The target is an S-protein homolog from Linum.

Target sequence: MTRMQLQERIHKAILTAAFVLQLHAAVMEDRVVTAGYYDATVIVSNKLSSEMAVIVHCRSKQHDLGARAVGAGASYSFTFGKNLFGGTLFWCRAAFQDRRLAFLAFKQDDEGNVYVIDFEVSDDGVDRVNGEERVHITGWNRK

Starting binder sequence: MIIGIYTYENLTITLSKNPDDPDTKIVRIDNKKTGTTEILVLTLEEFLQKLVEIDGDKLQDKMIDAFVDN

Predicted complex (target, then binder):
């Protein structure tokens, strides 16, 4: 086996492993933090035009969900119980390369009976999506 | 009316209640390097965006908590 043939096999193995990892990231976790009587789910999808991952970090005052790498075309979601007395609030940060943004992911007093909130992160920042409706939330800031 | 006063690098950030609108807060930013002062009336979402602009990591969570609680 020549050195060039070995390099080709290594490159194919790397590309195959990256493809498998991307498939697993696309079926990404629906793990949820909290349990409650009136659950809500926030979804953050990576819709960048590039193959870059987006680091998403969501939290409330009581629950820091930690940073997650959301691969190209993948989504991150979390489910939580709404506070029986109101006031449930989550916000998120997103980052890739030298770009950063933050947005309000859930505010219980504003959402009423909504139990799924869908955000898309793209080259233009983050949008909230509801069926065919799309509301631009914010753009990227560069560091 | 003052919720809190926070320092971050060359900035002093004063967060105050807005008696005219409970959904906003008054945010004063004093920059001691440039000698400038910026006074803003912000919603929570606008405040989040402003904090990203000034790049305050751990201090951001403390200020967001104060904004939300007051």
């Amino acid at each position: 086996m020549t050195r060039m043939q070995l390099q080709e096999r290594i490159h194919k193995a790397i590309l195959t492993a990256a493809f498998v990892l991307q498939l697993h990231a696309a079926v990404m976790e629906d793990r949820v933090v909290t349990a409650g009587y009136y659950d809500a789910t926030v979804i953050v999808s990576n819709k960048l035009s590039s193959e870059m991952a987006v680091i998403v970090h969501c939290r409330s005052k009581q629950h820091d969900l930690g940073a997650r790498a959301v691969g190209a075309g993948a989504s991150y979601s979390f489910t939580f119980g709404k506070n029986l007395f109101g006031g449930t609030l989550f916000w998120c940060r997103a980052a890739f390369q030298d770009r950063r943004l933050a947005f309000l992911a859930f505010k219980q007093d504003d959402e009423g009976n909504v139990y799924v909130i869908d955000f898309e992160v793209s080259d233009d920042g983050v949008d909230r999506v509801n069926g065919e409706e799309r509301v631009h939330i914010t753009g990227w800031n560069r560091k | 009316m003052i919720i809190g006063i926070y320092t971050y690098e060359n900035l002093t950030i004063t967060l105050s209640k807005n008696p005219d609108d409970p959904d906003t807060k008054i945010v004063r930013i004093d920059n001691k390097k440039t000698g400038t002062t910026e006074i803003l009336v912000l919603t929570l979402e606008e405040f989040l965006q402003k904090l990203v602009e000034i790049d305050g990591d751990k201090l951001q969570d403390k200020m967001i908590d104060a904004f939300v609680d007051n």

All structures here are predicted, and every judgment of binding is computed from their interfaces rather than measured.

## Mutant 1: E45D and L48M

In the binder's first helix, E45 grazes target L104 and I137, while L48 rests against target W91, F103 and L104. With E45D and L48M, the predicted complex seems far more loosely bound, so the starting design remains the current lead. D45 packs against L104 and M48 adds target A102, but binder Q49 stops packing against target T138. Flexible methionine may fill this hydrophobic patch less snugly, and aspartate is a poorer helix former than glutamate.

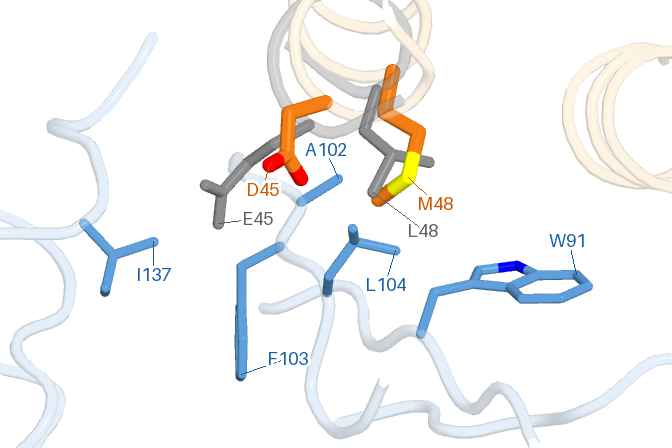
L48M and E45D beside target W91, A102, F103, L104 and I137, with old side chains gray, new ones orange and target residues blue. The close-ups each come from a single predicted structure, whose polar contacts are dashed; the text goes by what most predictions agree on, which may be fewer bonds.

## Mutant 2: E45L, E53K and D55A

Binder E45 and E53 only brush the target, at L104/I137 and N141 respectively, whereas loop residue D55 forms a salt bridge with target K143. According to the structural model, E45L, E53K and D55A greatly decrease binding. No reliable pose emerges. Removing acids and adding a lysine plausibly suits this basic surface poorly.

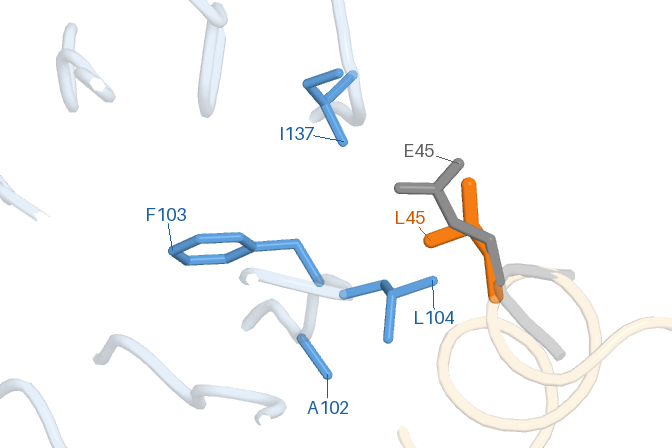
E45L near target A102, F103, L104 and I137.

## Mutant 3: E53M and D61W

Binder E53 skims target N141, and D61, in the second helix, forms salt bridges with target R59 and R93. E53M and D61W leave the binder's predicted hold looser than in the current lead. M53 packs against target N141 and R142, W61 lies against R59, W91 and R93, and binder D57 now pairs with R93. The added packing apparently cannot replace an acid between the arginines.

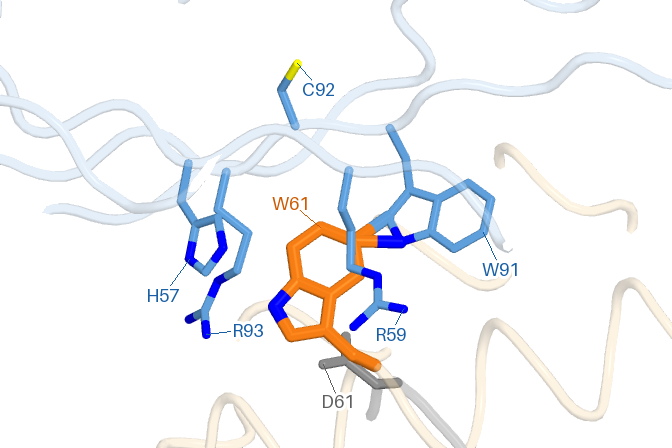
D61W among target H57, R59, W91 and R93.

## Mutant 4: Q49T, D61L and D65E

Binder Q49 hydrogen-bonds to target T138, D61 pairs with R59 and R93, and D65 lightly touches target K61 and W91. Engineered into the current lead, Q49T, D61L and D65E are predicted to loosen binding sharply. The model cannot place this mutant with confidence. Leucine offers the arginines no countercharge, a likely cost, though the other edits may contribute.

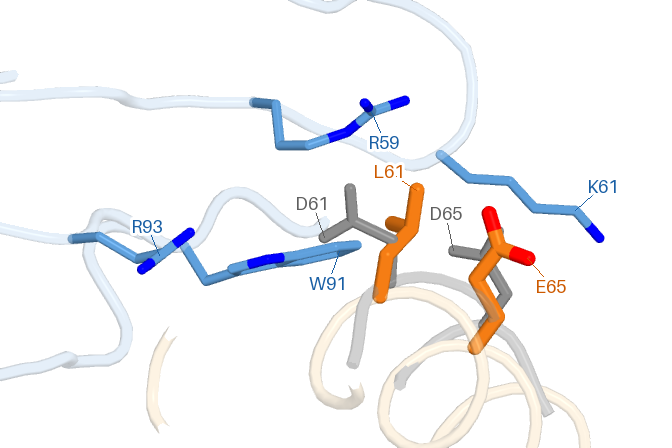
D61L and D65E with target R59, K61, W91 and R93.

## Mutant 5: D61P and D65S

These edits replace the same second-helix aspartates, one paired with target R59 and R93, the other at the fringe of target K61 and W91. After D61P and D65S, the predicted affinity is much lower. The binding pose is again uncertain. Besides the loss of negative charge, proline lacks a backbone amide hydrogen and may distort the helix.

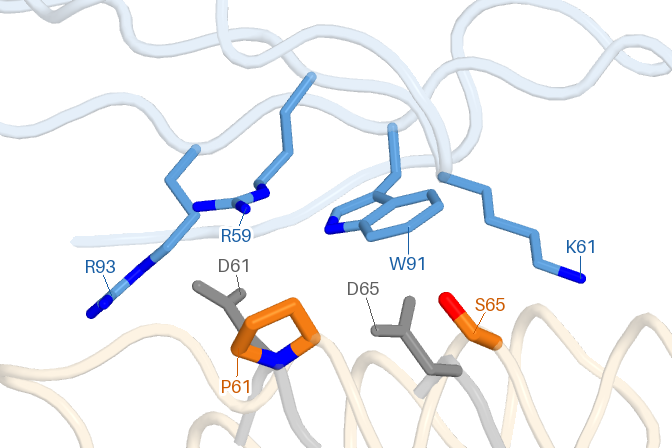
D61P and D65S alongside target R59, K61, W91 and R93.

## Mutant 6: L48F, Q49K and V52S

Binder L48 occupies the target's W91/F103/L104 patch, Q49 bonds to T138, and V52 nestles against R100, L101, A102 and N141. With L48F, Q49K and V52S, the modelled complex seems more loosely bound. F48 keeps the patch and adds A102, but K49 and S52 make only glancing contact. Binder L44 and D57 gain target K107 and R93 respectively, while D55 loses its salt bridge. Serine is probably too small and polar to stand in for valine.

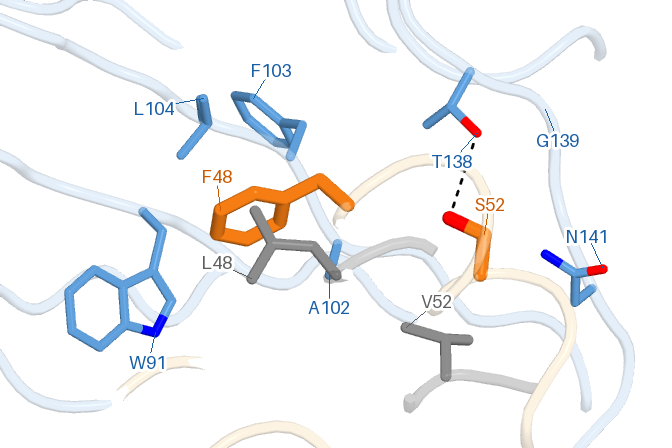
L48F and V52S near target W91, A102, F103, L104, T138 and N141.

## Mutant 7: E45R, L48F and Q60A

Binder E45 borders the hydrophobic patch that L48 fills, and Q60, in the second helix, hydrogen-bonds to target R93. According to the structural model, E45R, L48F and Q60A decrease binding severely. No dependable pose is found. Since L48F is compatible with a docked pose in mutant 6, the charge reversal or the loss of glutamine's hydrogen bond may add to the damage.

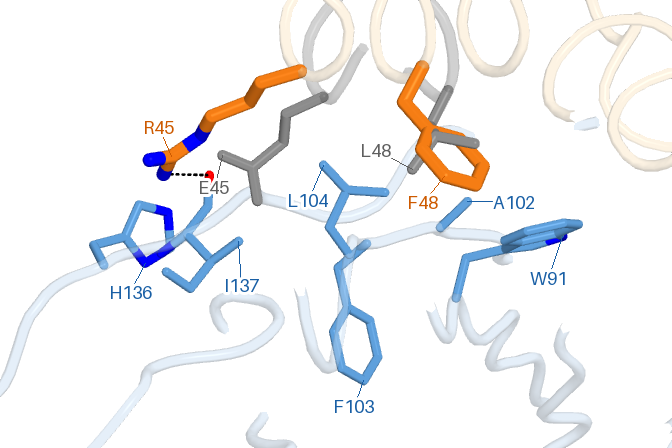
L48F and E45R beside target W91, F103, L104 and I137.

## Mutant 8: L44F and E45Y

In the first helix, binder L44 packs against target L89 and L104, and E45 grazes L104 and I137. L44F and E45Y loosen the binder's predicted hold. F44 adds target W91, which binder V68 also reaches, and Y45 packs against L104 and hydrogen-bonds to the I137 backbone. However, binder L48, Q49 and D61 lose packing against F103, T138 and R59 respectively, suggesting that the rings nudge the helices out of position.

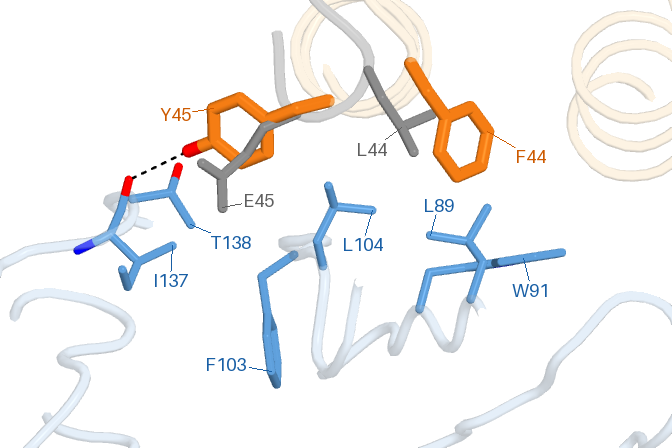
L44F and E45Y with target L89, W91, F103, L104 and I137.

## Mutant 9: V52L and D69N

Binder V52 sits against target R100, L101, A102 and N141, and D69, late in the second helix, forms a salt bridge with target K61. Introduced into the current lead, V52L and D69N are predicted to loosen binding. L52 packs against L101 and T138 and makes a backbone hydrogen bond to N141, but leaves R100 and A102. Neutral N69 only brushes K61, and binder V68 shifts from L89 to W91. Both poorer fit and lost charge could matter.

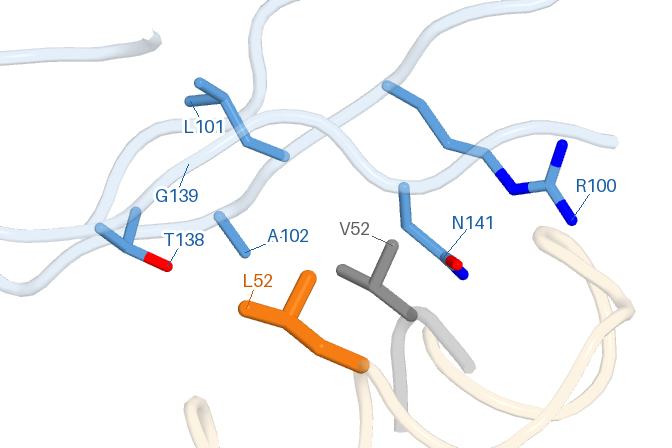
V52L amid target R100, L101, A102, T138 and N141.

## Mutant 10: E45K and E53D

These first-helix glutamates are peripheral, E45 near target L104 and I137 and E53 near N141. After E45K and E53D, the computed affinity is lower. K45 packs against L104, D53 skims N141 and R142, and binder D57 gains a salt bridge with R93. The contacts do not explain the decline.

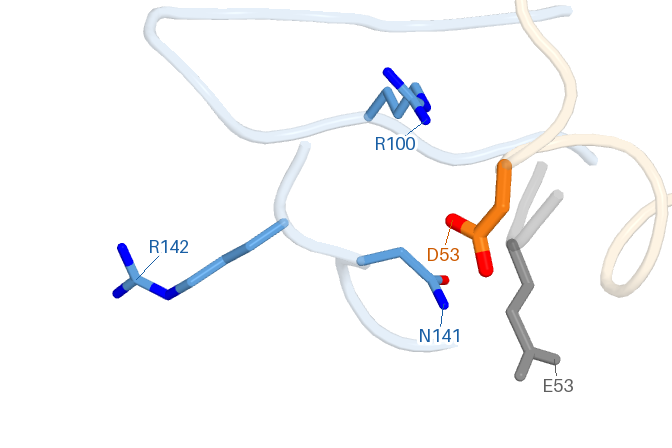
E53D near target R100, N141 and R142.

## Mutant 11: Q49R and V52F

Binder Q49 engages target T138, one helical turn from where V52 meets R100, L101, A102 and N141. With Q49R and V52F, the predicted complex seems less tightly bound. R49 hydrogen-bonds to the I137 backbone instead, and F52 retains only N141. Phenylalanine appears too large for the site, consistent with leucine's partial withdrawal from it.

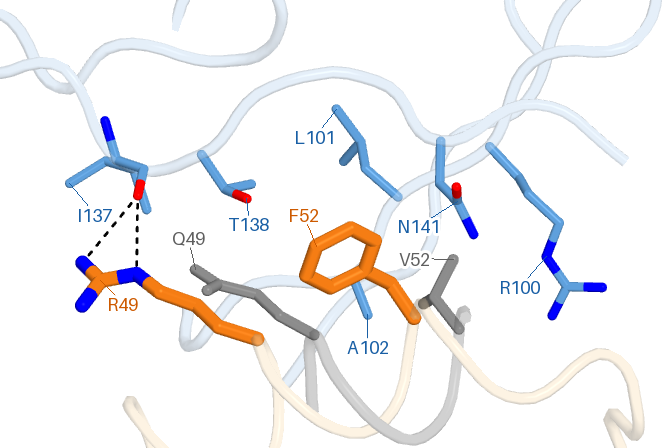
V52F and Q49R beside target R100, L101, A102, I137, T138 and N141.

## Mutant 12: L48W, V52W and D55Q

Binder L48 and V52 cover the target strand from R100 to L104, and D55 pairs with K143. According to the structural model, L48W, V52W and D55Q greatly reduce binding. The mutant has no trustworthy pose. Tryptophans on successive turns probably overcrowd this face, while glutamine cannot form the salt bridge.

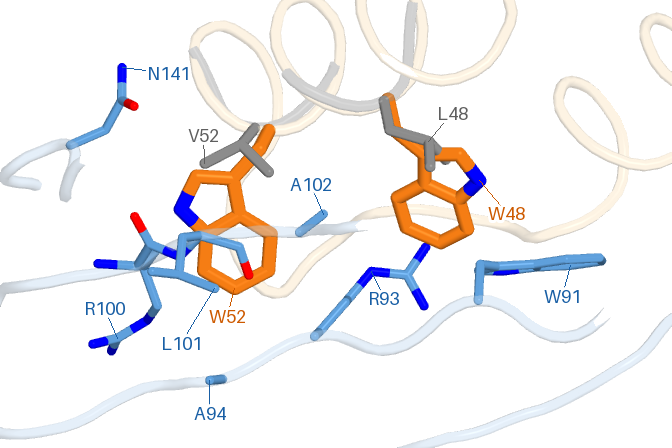
V52W and L48W, overlaid on the current lead's pose, with target W91, R93, R100, L101, A102 and N141.

## Mutant 13: E45L and V68M

Binder E45 lies just within reach of target L104 and I137, and V68, in the second helix, packs against L89. E45L and V68M leave the predicted hold much looser than the current lead's. L45 packs against L104, and M68 spans L89 and W91, so the contacts give no explanation. Every mutant replacing E45 fares worse, which hints that its charge is useful, although it is never changed alone.

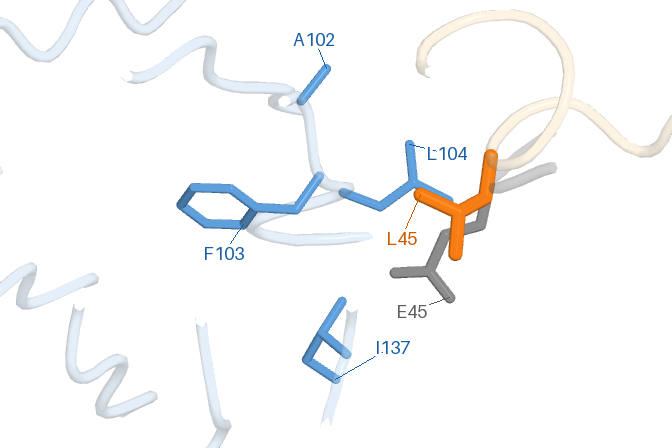
E45L next to target A102, F103, L104 and I137.

## Mutant 14: Q49H and I64V

Binder Q49 packs against and hydrogen-bonds to target T138, while I64, in the second helix, rests on W91. Engineered into the current lead, Q49H and I64V are predicted to tighten binding, and this mutant becomes the current lead. H49 still packs against T138 but hydrogen-bonds to the A102 backbone, and V64 keeps W91. The gain comes despite binder D55 losing K143 and Q60 losing its bond to R93. Histidine's compact polar ring may fit better, or the smaller valine may let the helix settle.

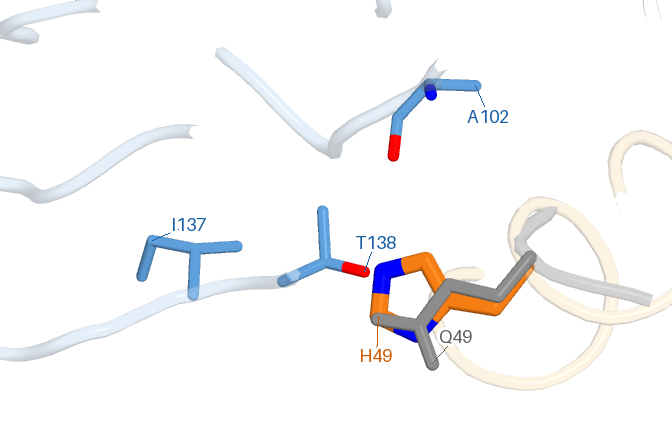
Q49H with target A102, I137 and T138.

## Mutant 15: T12I, V68I and D69E

Binder T12, in the second strand, has no persistent target contact, whereas V68 touches target L89 and D69 pairs with K61. After T12I, V68I and D69E, the predicted affinity is about the same, and the edits are not kept. I12 stays off the interface, I68 reaches W91 as well as L89, and E69 preserves the salt bridge. The helix edits conserve the original chemistry, which may explain the tolerance.

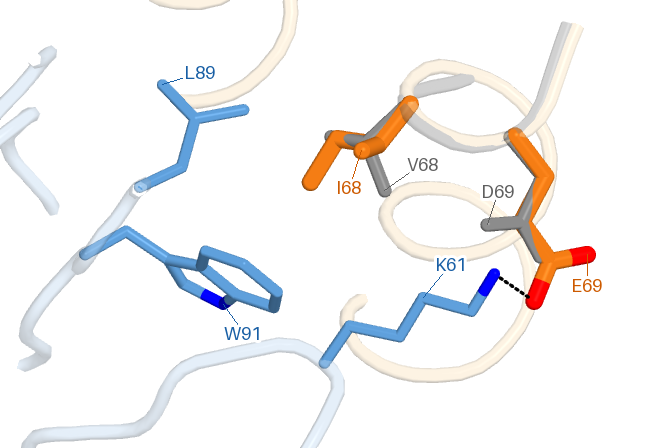
V68I and D69E facing target K61, L89 and W91.

## Mutant 16: G56S, V68I and D69E

Binder G56 lies in the loop between the helices without steady target contact, while V68 and D69 meet target L89 and K61. With G56S, V68I and D69E, the modelled complex seems far more tightly bound, and all three edits enter the current lead. I68 and E69 keep those partners, and S56 makes no lasting contact. However, binder D55 recovers its salt bridge with K143, and L48 adds A102. Comparison with mutant 15 points to G56S, perhaps because serine restrains the loop, although the absence of T12I could also matter.

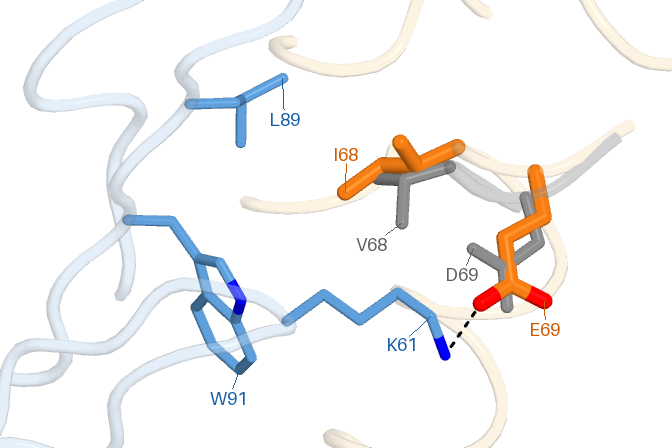
D69E and V68I facing target K61, L89 and W91.

## Mutant 17: D57S and D65M

In the current lead's second helix, D57 forms a salt bridge with target R93, and D65 grazes target R59 and K61. According to the structural model, D57S and D65M decrease binding steeply, so neither is kept. The pose can no longer be assigned with confidence. Stripping acids from opposite this basic cluster is the likely cause.

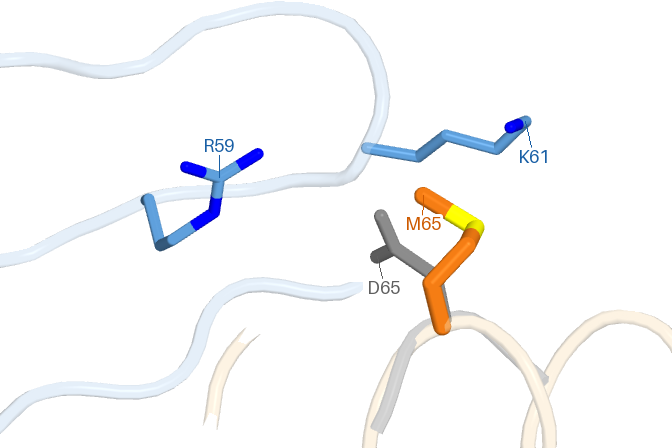
D65M, overlaid on the current lead's pose, near target R59 and K61.

## The resulting design and the target's preferences

The best design overall is mutant 16, which carries Q49H, G56S, I64V, V68I and D69E. Its interface is confidently modelled, and its predicted binding is far stronger than the starting design's.

Final binder sequence: MIIGIYTYENLTITLSKNPDDPDTKIVRIDNKKTGTTEILVLTLEEFLHKLVEIDSDKLQDKMVDAFIEN

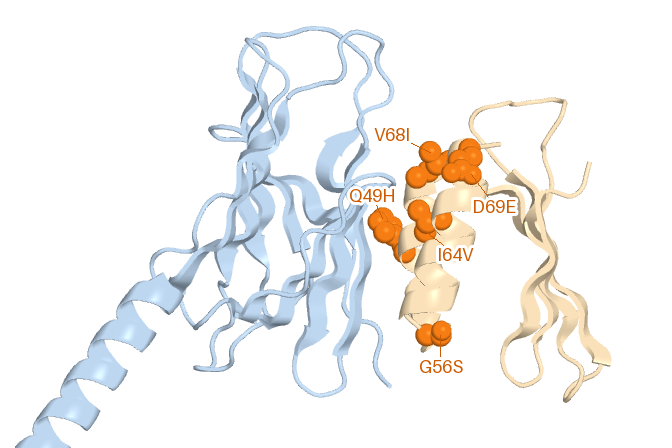
The final complex, with the target pale blue, the binder pale orange and side chains that differ from the start as orange spheres.

Because the edits come in groups, preferences at single positions are inferences. The predictions favor modest aliphatic side chains against the target's strands: binder L44 and I68 on L89, L48 on W91 and A102 to L104, V52 on R100 to A102 and N141, and V64 on W91. At binder position 49 they favor histidine, which in the final model packs against I137 and T138, and in the loop they favor serine at 56.

Around this core, the predictions favor acids opposite the target's basic residues: binder D55 with K143, D57 with R93, D61 with R59 and R93, and E69 with target K61. Binder Q60 adds a hydrogen bond to R93. D61 is worth keeping even though it lies near the like-charged target D64.

The predictions disfavor aromatic bulk at binder positions 44, 48 and 52, proline within the second helix, and the removal of acids, possibly including peripheral ones such as E45 and D65. Extra contacts alone do not predict tighter binding here, and the favored designs combine compact packing with complementary charge.